User: The target is an HNH endonuclease from Clostridium, or possibly one domain of it: MGLKKCCPRCNKNIIDYSVKYCDECSKKVAKDKKENDKQYNKYVRQVRDKQYTDFYVSKEWKIVSNIVKHKYKGLCIMCQLQDDRVNPYDVIHHVLELKTNEGWEHRFDVDEGLVPLCHAHHNLLHGNYNDEKIKMLRELIKEYKKIYESM

The starting design is this 72-residue minibinder: MDLREILKALLKALNPLLDFLLSKFGDDGYVRRNGNDFSSFFGNSPTYLLLYIYSRVFRLRRKELRREKENQ

In silico complex, binder last:
């Protein structure tokens, strides 16, 4: 004689003691879990989106971006070093993407984490932003610093 | 005194003026709404001239550093 119990969720169906829920309640539990995971993921995304929105209007960001602007004299670093052109920047670009954990940790790194770029160069990088492009930007920053400090 | 040293001395003496002029353009630090910031720089001809001189001195120093490395 195998042990039996009432389903602990519905208290209606008699089931084998070794199973957790009846078939109907097992389906409902799986559905509830799927919905709970969906709501949690939506909440996490909303918090992260607000975090980045708040970052770009913050006083700290305005101070940091102005420091980077003056460090590079308001010029696109890629125009200057790759094209030998005088062209103003349009954006202050994070070398490590802001929405990554490492990018967020270094979000205020004036020395190595931020560069001014024009729209054309910024758009060129966005298509497939990868470690090769990060390495290229780091080399430009290093070269700029070496030249500027020797001037 | 060579031309490079004269240009560097001139740019250093005018650096506070350049920093002041740069403070008049773009303070949001992320993305410019109109996309006309280049026109604003050119509409301020002294700022463009100073940036052009800065860029030429920068390029000359870059070339000098590359030559020094080759001679090591």
């Amino acid at each position: 004689m195998g042990l039996k119990k009432c389903c602990p969720r519905c208290n209606k169906n008699i089931i084998d003691y070794s199973v957790k829920y009846c078939d109907e309640c097992s389906k409902k539990v799986a559905k509830d879990k799927k919905e709970n995971d969906k709501q949690y993921n939506k909440y996490v995304r909303q918090v992260r989106d607000k975090q980045y929105t708040d970052f770009y209007v913050s006083k700290e960001w305005k101070i940091v971006s102005n420091i980077v602007k003056h460090k590079y004299k308001g010029l696109c670093i890629m125009c200057q070093l790759q094209d030998d052109r005088v062209n103003p920047y349009d954006v202050i670009h994070h070398v490590l993407e802001l929405k990554t954990n490492e990018g967020w940790e270094h979000r205020f790194d004036v020395d190595e984490g931020l560069v001014p770029l024009c729209h054309a160069h910024h758009n060129l990088l966005h298509g497939n932003y990868n470690d090769e492009k990060i390495k290229m930007l780091r080399e430009l920053i290093k070269e700029y610093k070496k030249i500027y400090e020797s001037m | 005194m060579d031309l490079r040293e004269i240009l560097k001395a001139l740019l250093k003496a005018l650096n506070p003026l350049l920093d002041f002029l740069l403070s008049k353009f773009g303070d949001d630090g992320y993305v410019r709404r109109n996309g006309n910031d280049f026109s604003s720089f050119f509409g301020n001809s002294p700022t463009y001239l100073l940036l052009y001189i800065y860029s030429r001195v920068f390029r000359l120093r870059r070339k000098e550093l590359r030559r020094e490395k080759e001679n090591q």

How does it sit?

Reply: Binder helix 3 lies against the target's L75, L81, V86 and the helix bearing Y144 and I147. Helix 1 meets target H70 and K73, while the following loop and helix 2 reach target Y56 and P88. All structures and outcomes here are predictions, so experiments might show different effects on binding.

User: What happens with D27A and F41Y?

Reply: Binder D27, in the loop, grazes target K62, and F41, in helix 2, has no lasting contact. The calculation disfavors the variant, so the start remains the working design. The binder shifts, with A27 brushing target K69 and Y41 still unengaged. These faint contacts don't explain the result.

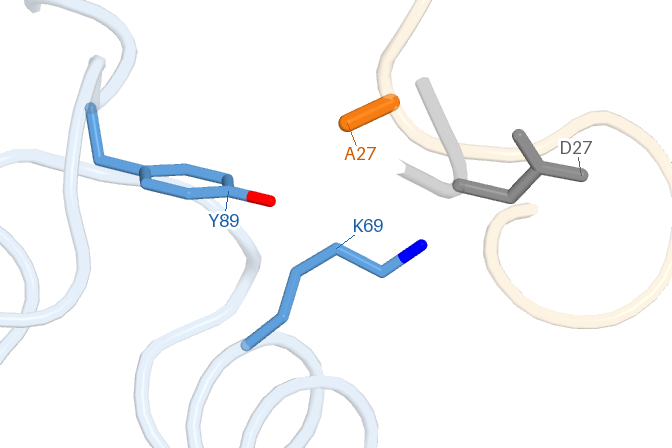
D27A near target K69 and Y89, with the old binder overlaid on the new pose, the old side chain gray, the new one orange and target residues blue. Throughout, dashed lines are the polar contacts of just the one model drawn; only those that persist from model to model count as bonds in the text.

User: And N15S, Y48R and S55V?

Reply: Binder N15, in helix 1, skims target K73. In helix 3, Y48 rests on target V86 and S55 just reaches it. This variant is favored and becomes the working design. S15 and R48 make no lasting contact, but V55 now sits against V86. Matching one hydrophobic valine with another plausibly helps, though the changes aren't separated.

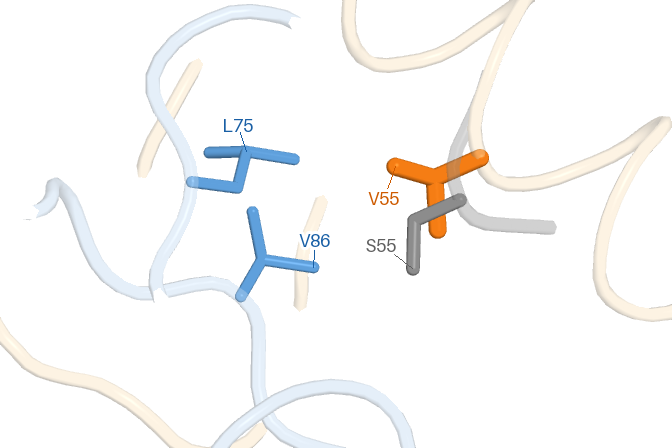
S55V beside target L75 and V86.

User: What about F58L with R62W?

Reply: Both are in binder helix 3. F58 nestles among target L81, Y144, I147 and M151. R62 lies against target L81 and I147, hydrogen-bonds to the L81 backbone and forms a salt bridge with target E143. The pair is strongly disfavored, and no reliable placement emerges. Leucine may underfill the hydrophobic patch, and tryptophan cannot supply arginine's charge.

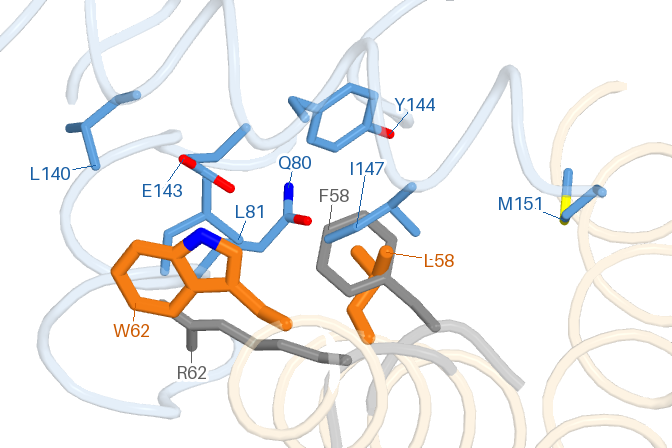
F58L and R62W with target L81, E143, Y144, I147 and their neighbors.

User: Suppose F58 stays, and the changes are D19S and R62F?

Reply: Binder D19, in helix 1, pairs with target K73, and R62 holds the contacts just described. The calculation comes out heavily against this variant, leaving its position uncertain. Two salt bridges are removed together, and either loss could matter.

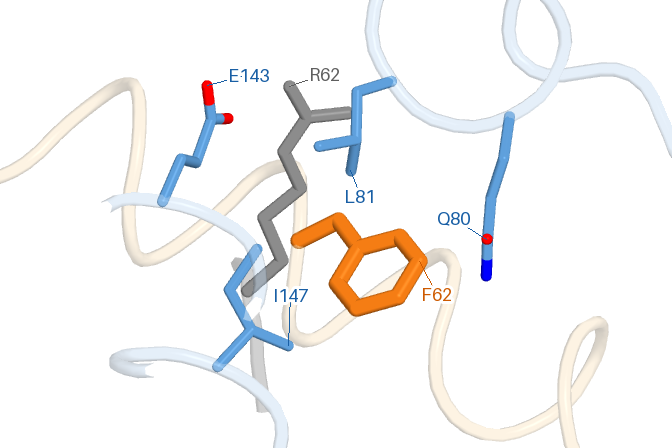
R62F with target Q80, L81, E143 and I147.

User: How do F38Y, F41W and R62N fare?

Reply: In binder helix 2, F38 is now unengaged and F41 leans on target P88, while R62 spans target L81 and E143. They are strongly disfavored, with no dependable binding geometry. Asparagine is polar but probably too short to stand in for arginine, and the bulkier rings may also contribute.

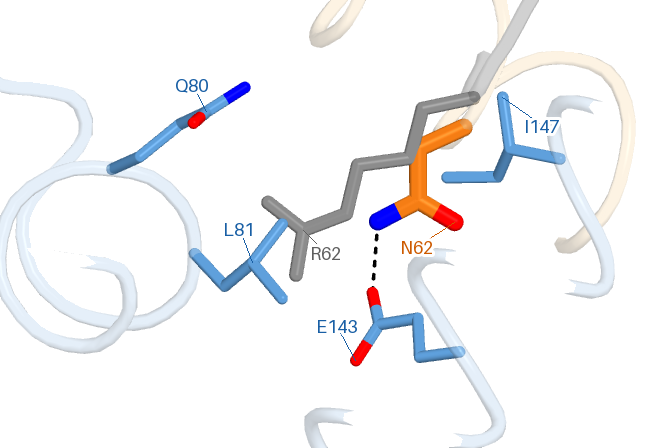
R62N with target Q80, L81, E143 and I147.

User: And L22A, R61Y and R62E?

Reply: Binder L22, in helix 1, touches target K73 and makes a backbone hydrogen bond to target K69. R61, beside R62, contacts target I147 and M151 and hydrogen-bonds to target S150. Again the variant is heavily disfavored and cannot be placed reliably. Glutamate at 62 would likely repel target E143. The shared loss of R62 across these four variants suggests it matters, though it never changes alone.

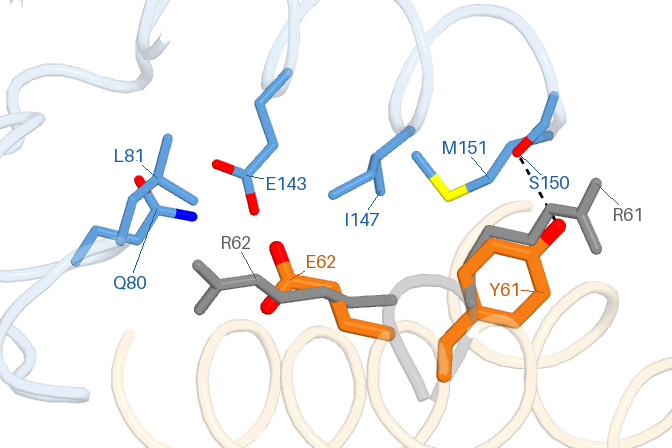
R61Y and R62E with target L81, E143, I147, S150 and nearby residues.

User: What do D27R, N34Q and F38A do?

Reply: Binder D27 now forms a salt bridge with target K69, while loop residue N34 and F38 have no regular partner. The calculation is essentially indifferent, and the working design stays. None of the new residues engages the target, so that salt bridge seems dispensable at this stage.

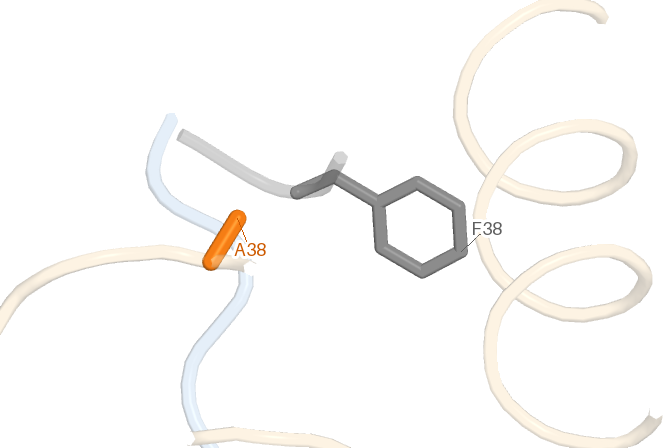
F38A, with the old binder overlaid on the new pose and no target residue close enough to draw.

User: What about L22N, R32K and F41Y?

Reply: Binder L22 contacts target K69 and K73, loop residue R32 grazes target D90, and F41 rests on target P88. This set is disfavored by a wide margin. The binder moves: N22 hydrogen-bonds to target H70, K32 is free and Y41 only skims P88. Binder Y54 loses its hydrogen bond to target Y144 and, like binder V57, leaves target M151. The new bonds, including binder S15 to target K73, apparently cannot compensate for disturbing helix 3.

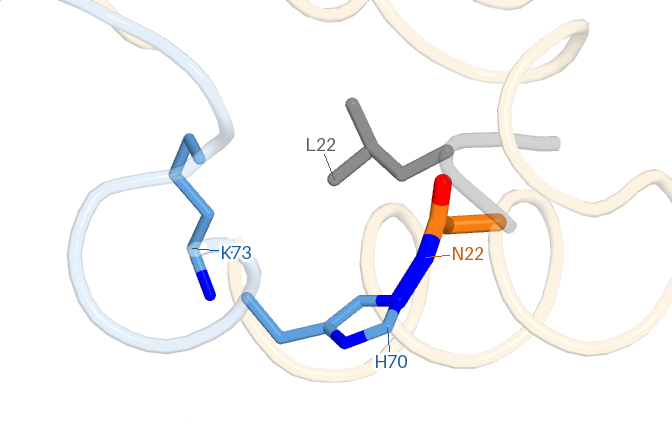
L22N beside target H70 and K73.

User: And G35A with Y52E?

Reply: Neither binder G35, in helix 2, nor Y52, in helix 3, holds a contact. The calculation favors the pair, and both join the working design. E52 lies against target V86, presumably through its carbon stem, while A35 stays free but may steady its helix. Helix 1 also engages differently: binder L11 meets target M151, and S15 and L18 meet target K73, though a few other contacts lapse.

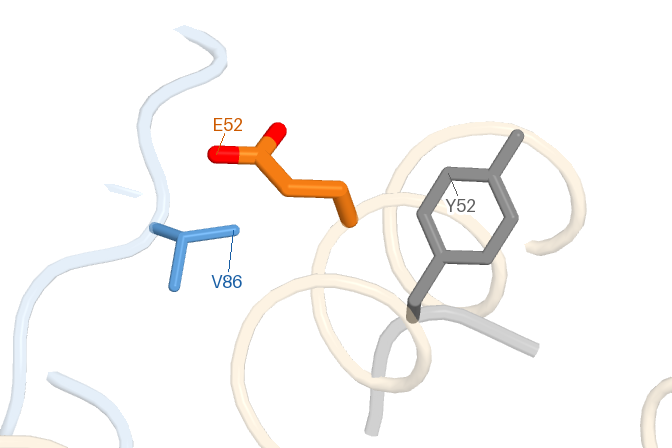
Y52E beside target V86.

User: How about K8Q, L22F and Y30W?

Reply: In binder helix 1, K8 brushes target S150 and L22 lies against target H70 and K73. Loop residue Y30 is unengaged. The result is strongly disfavored. Q8 hydrogen-bonds to the target M151 backbone, F22 keeps leucine's partners and W30 finds none. However, the binder shifts, losing the recent L11, S15 and L18 contacts. The larger ring at 22 may be prying helix 1 away.

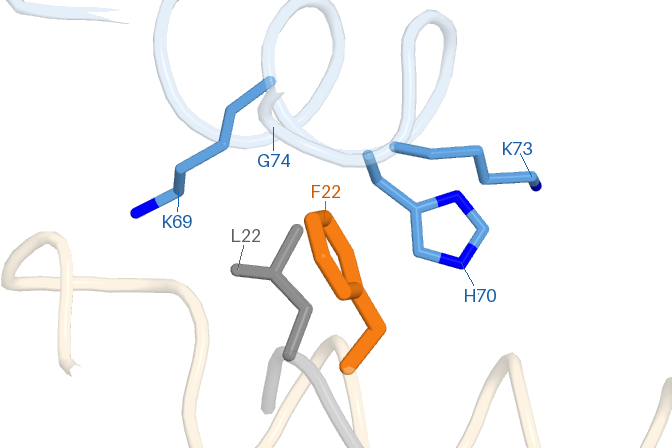
L22F among target K69, H70, K73 and G74.

User: What follows from R32I and R66Y?

Reply: Binder R32 currently has no stable partner, and R66, in helix 3, forms a salt bridge with target E143. The variant is disfavored. I32 merely grazes target D90, Y66 is free, and binder R48 loses a hydrogen bond to the target V86 backbone. Helix 1 gains some contacts, but perhaps too little to offset the lost polar ones.

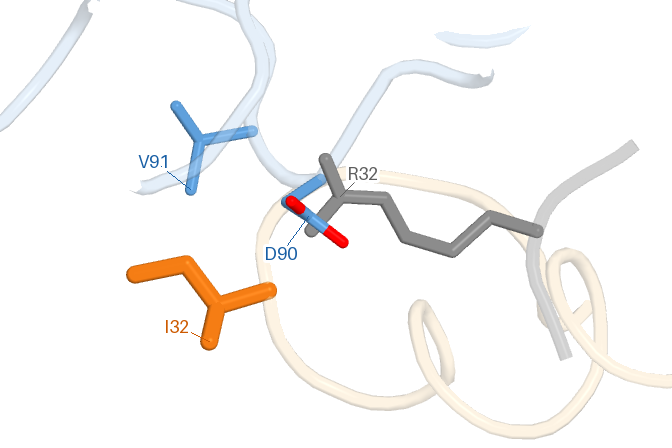
R32I near target D90 and V91, with the old binder overlaid on the new pose.

User: And S23L with Y54Q?

Reply: Binder S23, in helix 1, skims target H70. Y54 lies against target K73 and hydrogen-bonds to target Y144. The calculation strongly disfavors the pair and finds no trustworthy arrangement. Glutamine probably lacks the reach and flat surface to link those two residues, although S23L may share responsibility.

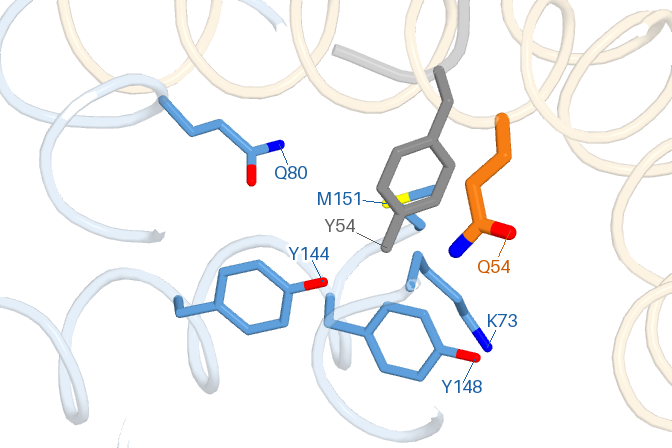
Y54Q with target K73, Q80, Y144, Y148 and M151.

User: What about V31G, A35P, R66E and K69E?

Reply: Binder V31, in the loop, and A35 are unengaged. R66 pairs with target E143, and the binder's own K69 sits near the like-charged target K146. This variant is favored and carried forward. Binder E69 now forms a salt bridge with K146, while P35 and E66 are free. G31 makes backbone hydrogen bonds with target S65 and I92, and binder D27 and Y30 also gain contacts. Glycine's flexibility may let the loop settle, and the charge reversal at 69 replaces repulsion with attraction, but neither is isolated.

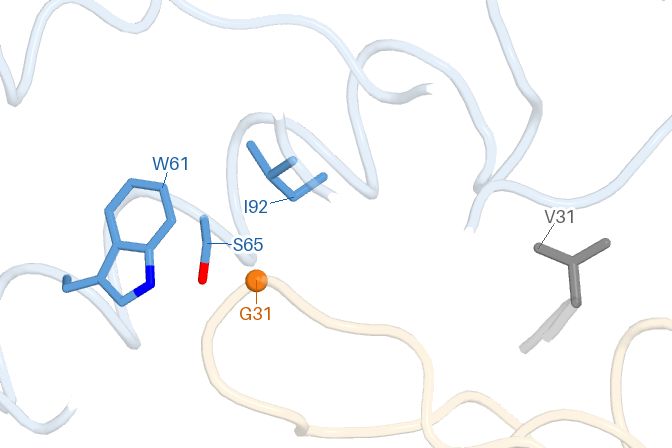
V31G with target W61, S65 and I92, and the old binder overlaid on the new pose.

User: How do Y30P, F38S, F42M and R48Y compare?

Reply: Binder Y30 now rests on target V57, W61 and K62, with a backbone hydrogen bond to W61. In helix 2, F38 covers target G74, P88 and Y89, and F42 covers target L75 and V86 through P88. R48 touches target V86. The set is disfavored. P30 and S38 disengage, M42 keeps only P88, Y48 retains V86, and binder G31 loses its backbone bonds. Removing three rings likely costs hydrophobic contact, and proline cannot donate a backbone hydrogen bond.

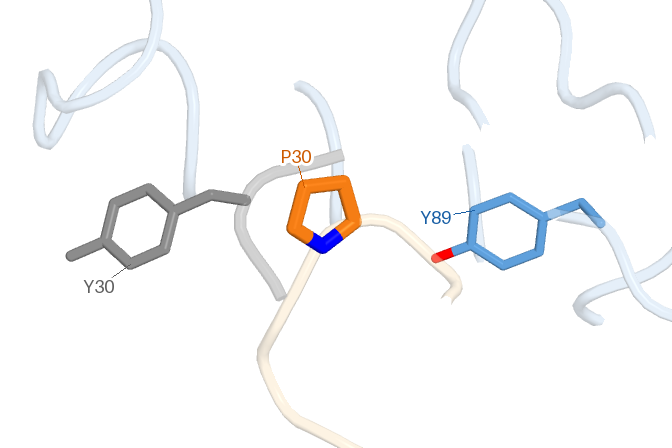
Y30P near target Y89, with the old binder overlaid on the new pose.

User: And G26N, N34G and P35A?

Reply: Binder G26 and N34 flank the loop and P35 opens helix 2, all without lasting target contact. The calculation disfavors the trio. The replacements are also unengaged, but binder D27 loses its backbone bond to target K69, suggesting an indirect effect on loop shape.

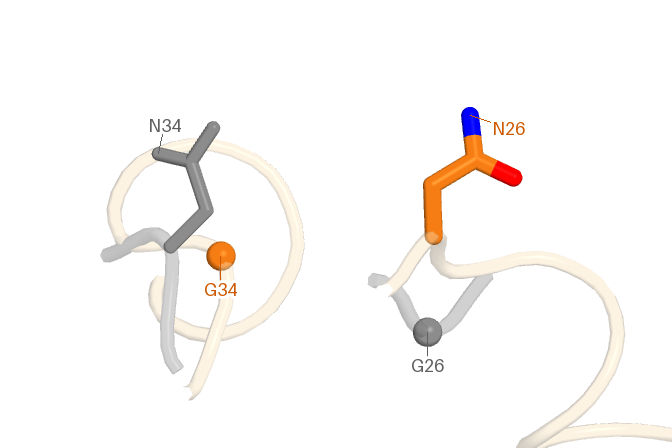
G26N and N34G, with the old binder overlaid on the new pose and no target residue close enough to draw.

User: What about F41Y, R48F, E52A and R61E?

Reply: Binder F41 brushes target K73, R48 and E52 touch target V86, and R61 touches target I147. The variant comes out about level and is not adopted. Y41 hydrogen-bonds to the K73 backbone, F48 keeps V86, A52 just reaches it, and E61 keeps I147. These positions appear tolerant, unless gains and losses cancel.

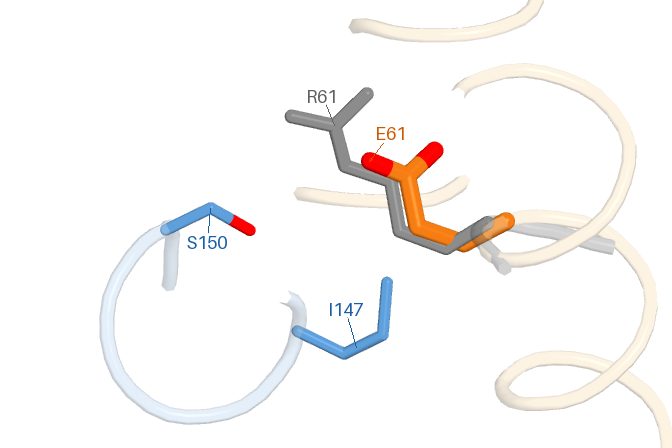
R61E beside target I147 and S150.

User: And D28Q, R32Q, R48Q and L65M?

Reply: In the binder loop, D28 forms a salt bridge with target K62 and R32 rests on target V91. In helix 3, R48 meets target V86, and L65 meets target K146 and I147. The variant is heavily disfavored. M65 keeps its partners, but all three glutamines disengage, and binder L11 and L22 lose contacts. Releasing several attachment points together probably outweighs the gains at binder K8 and S15.

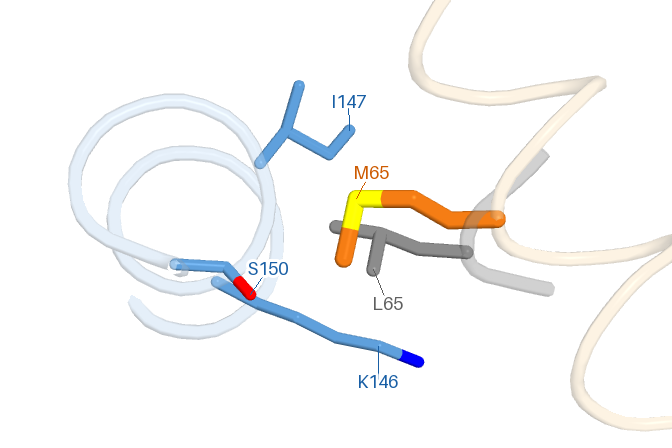
L65M with target K146, I147 and S150.

User: What do N34G and P35A do if G26 is left alone?

Reply: Neither binder N34 nor P35 holds onto the target. The pair is disfavored even without G26N. G34 and A35 remain free, while binder L22 and D27 lose their hold on target K69. Asparagine followed by proline often caps the start of a helix, so removing them may loosen the loop.

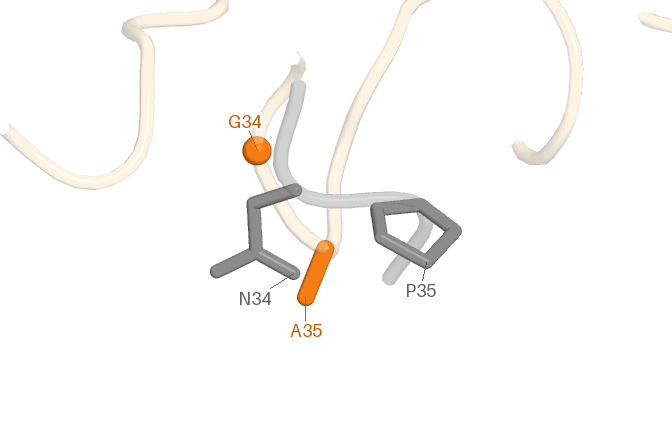
N34G and P35A, with no target residue close enough to draw.

User: Which design is best overall, and what does this target want?

Reply: The calculation favors this one, far above the start and with a confidently predicted interface: MDLREILKALLKALSPLLDFLLSKFGDDGYGRRNPNDFSSFFGNSPTRLLLEIYVRVFRLRRKELEREEENQ

It carries N15S, V31G, G35P, Y48R, Y52E, S55V, R66E and K69E.

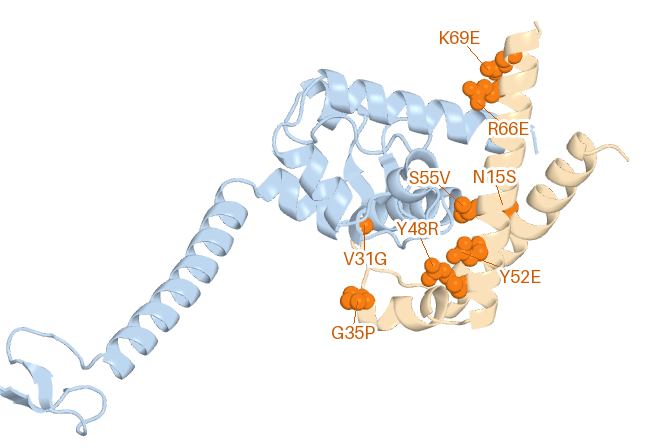
The whole final complex, with the target pale blue, the binder pale orange and side chains that differ from the start as orange spheres.

In helix 3, the predictions favor aromatic Y54 and F58 against target Y144 and its neighbors, a long, positive R62 reaching the target L81 backbone, hydrophobic V55 at target V86 and acidic E69 facing target K146. In helix 1, they favor L22 and acidic D19 around target K73.

The preferred loop has acidic D27 and D28 for target K69 and K62, aromatic Y30 against target W61, flexible G31 near target I92, and R32 and R33 along target V91 and D90. N34 and P35 appear to support it, and the rings of F38 and F42 cover target P88.

Binder positions 41, 52 and 61 seem more forgiving. The predictions argue against replacing R62 or Y54, putting a ring or a small residue at 22, and stripping the loop and helix 2 of their charges and rings. Because the changes come in groups, these preferences for individual residues remain inferences.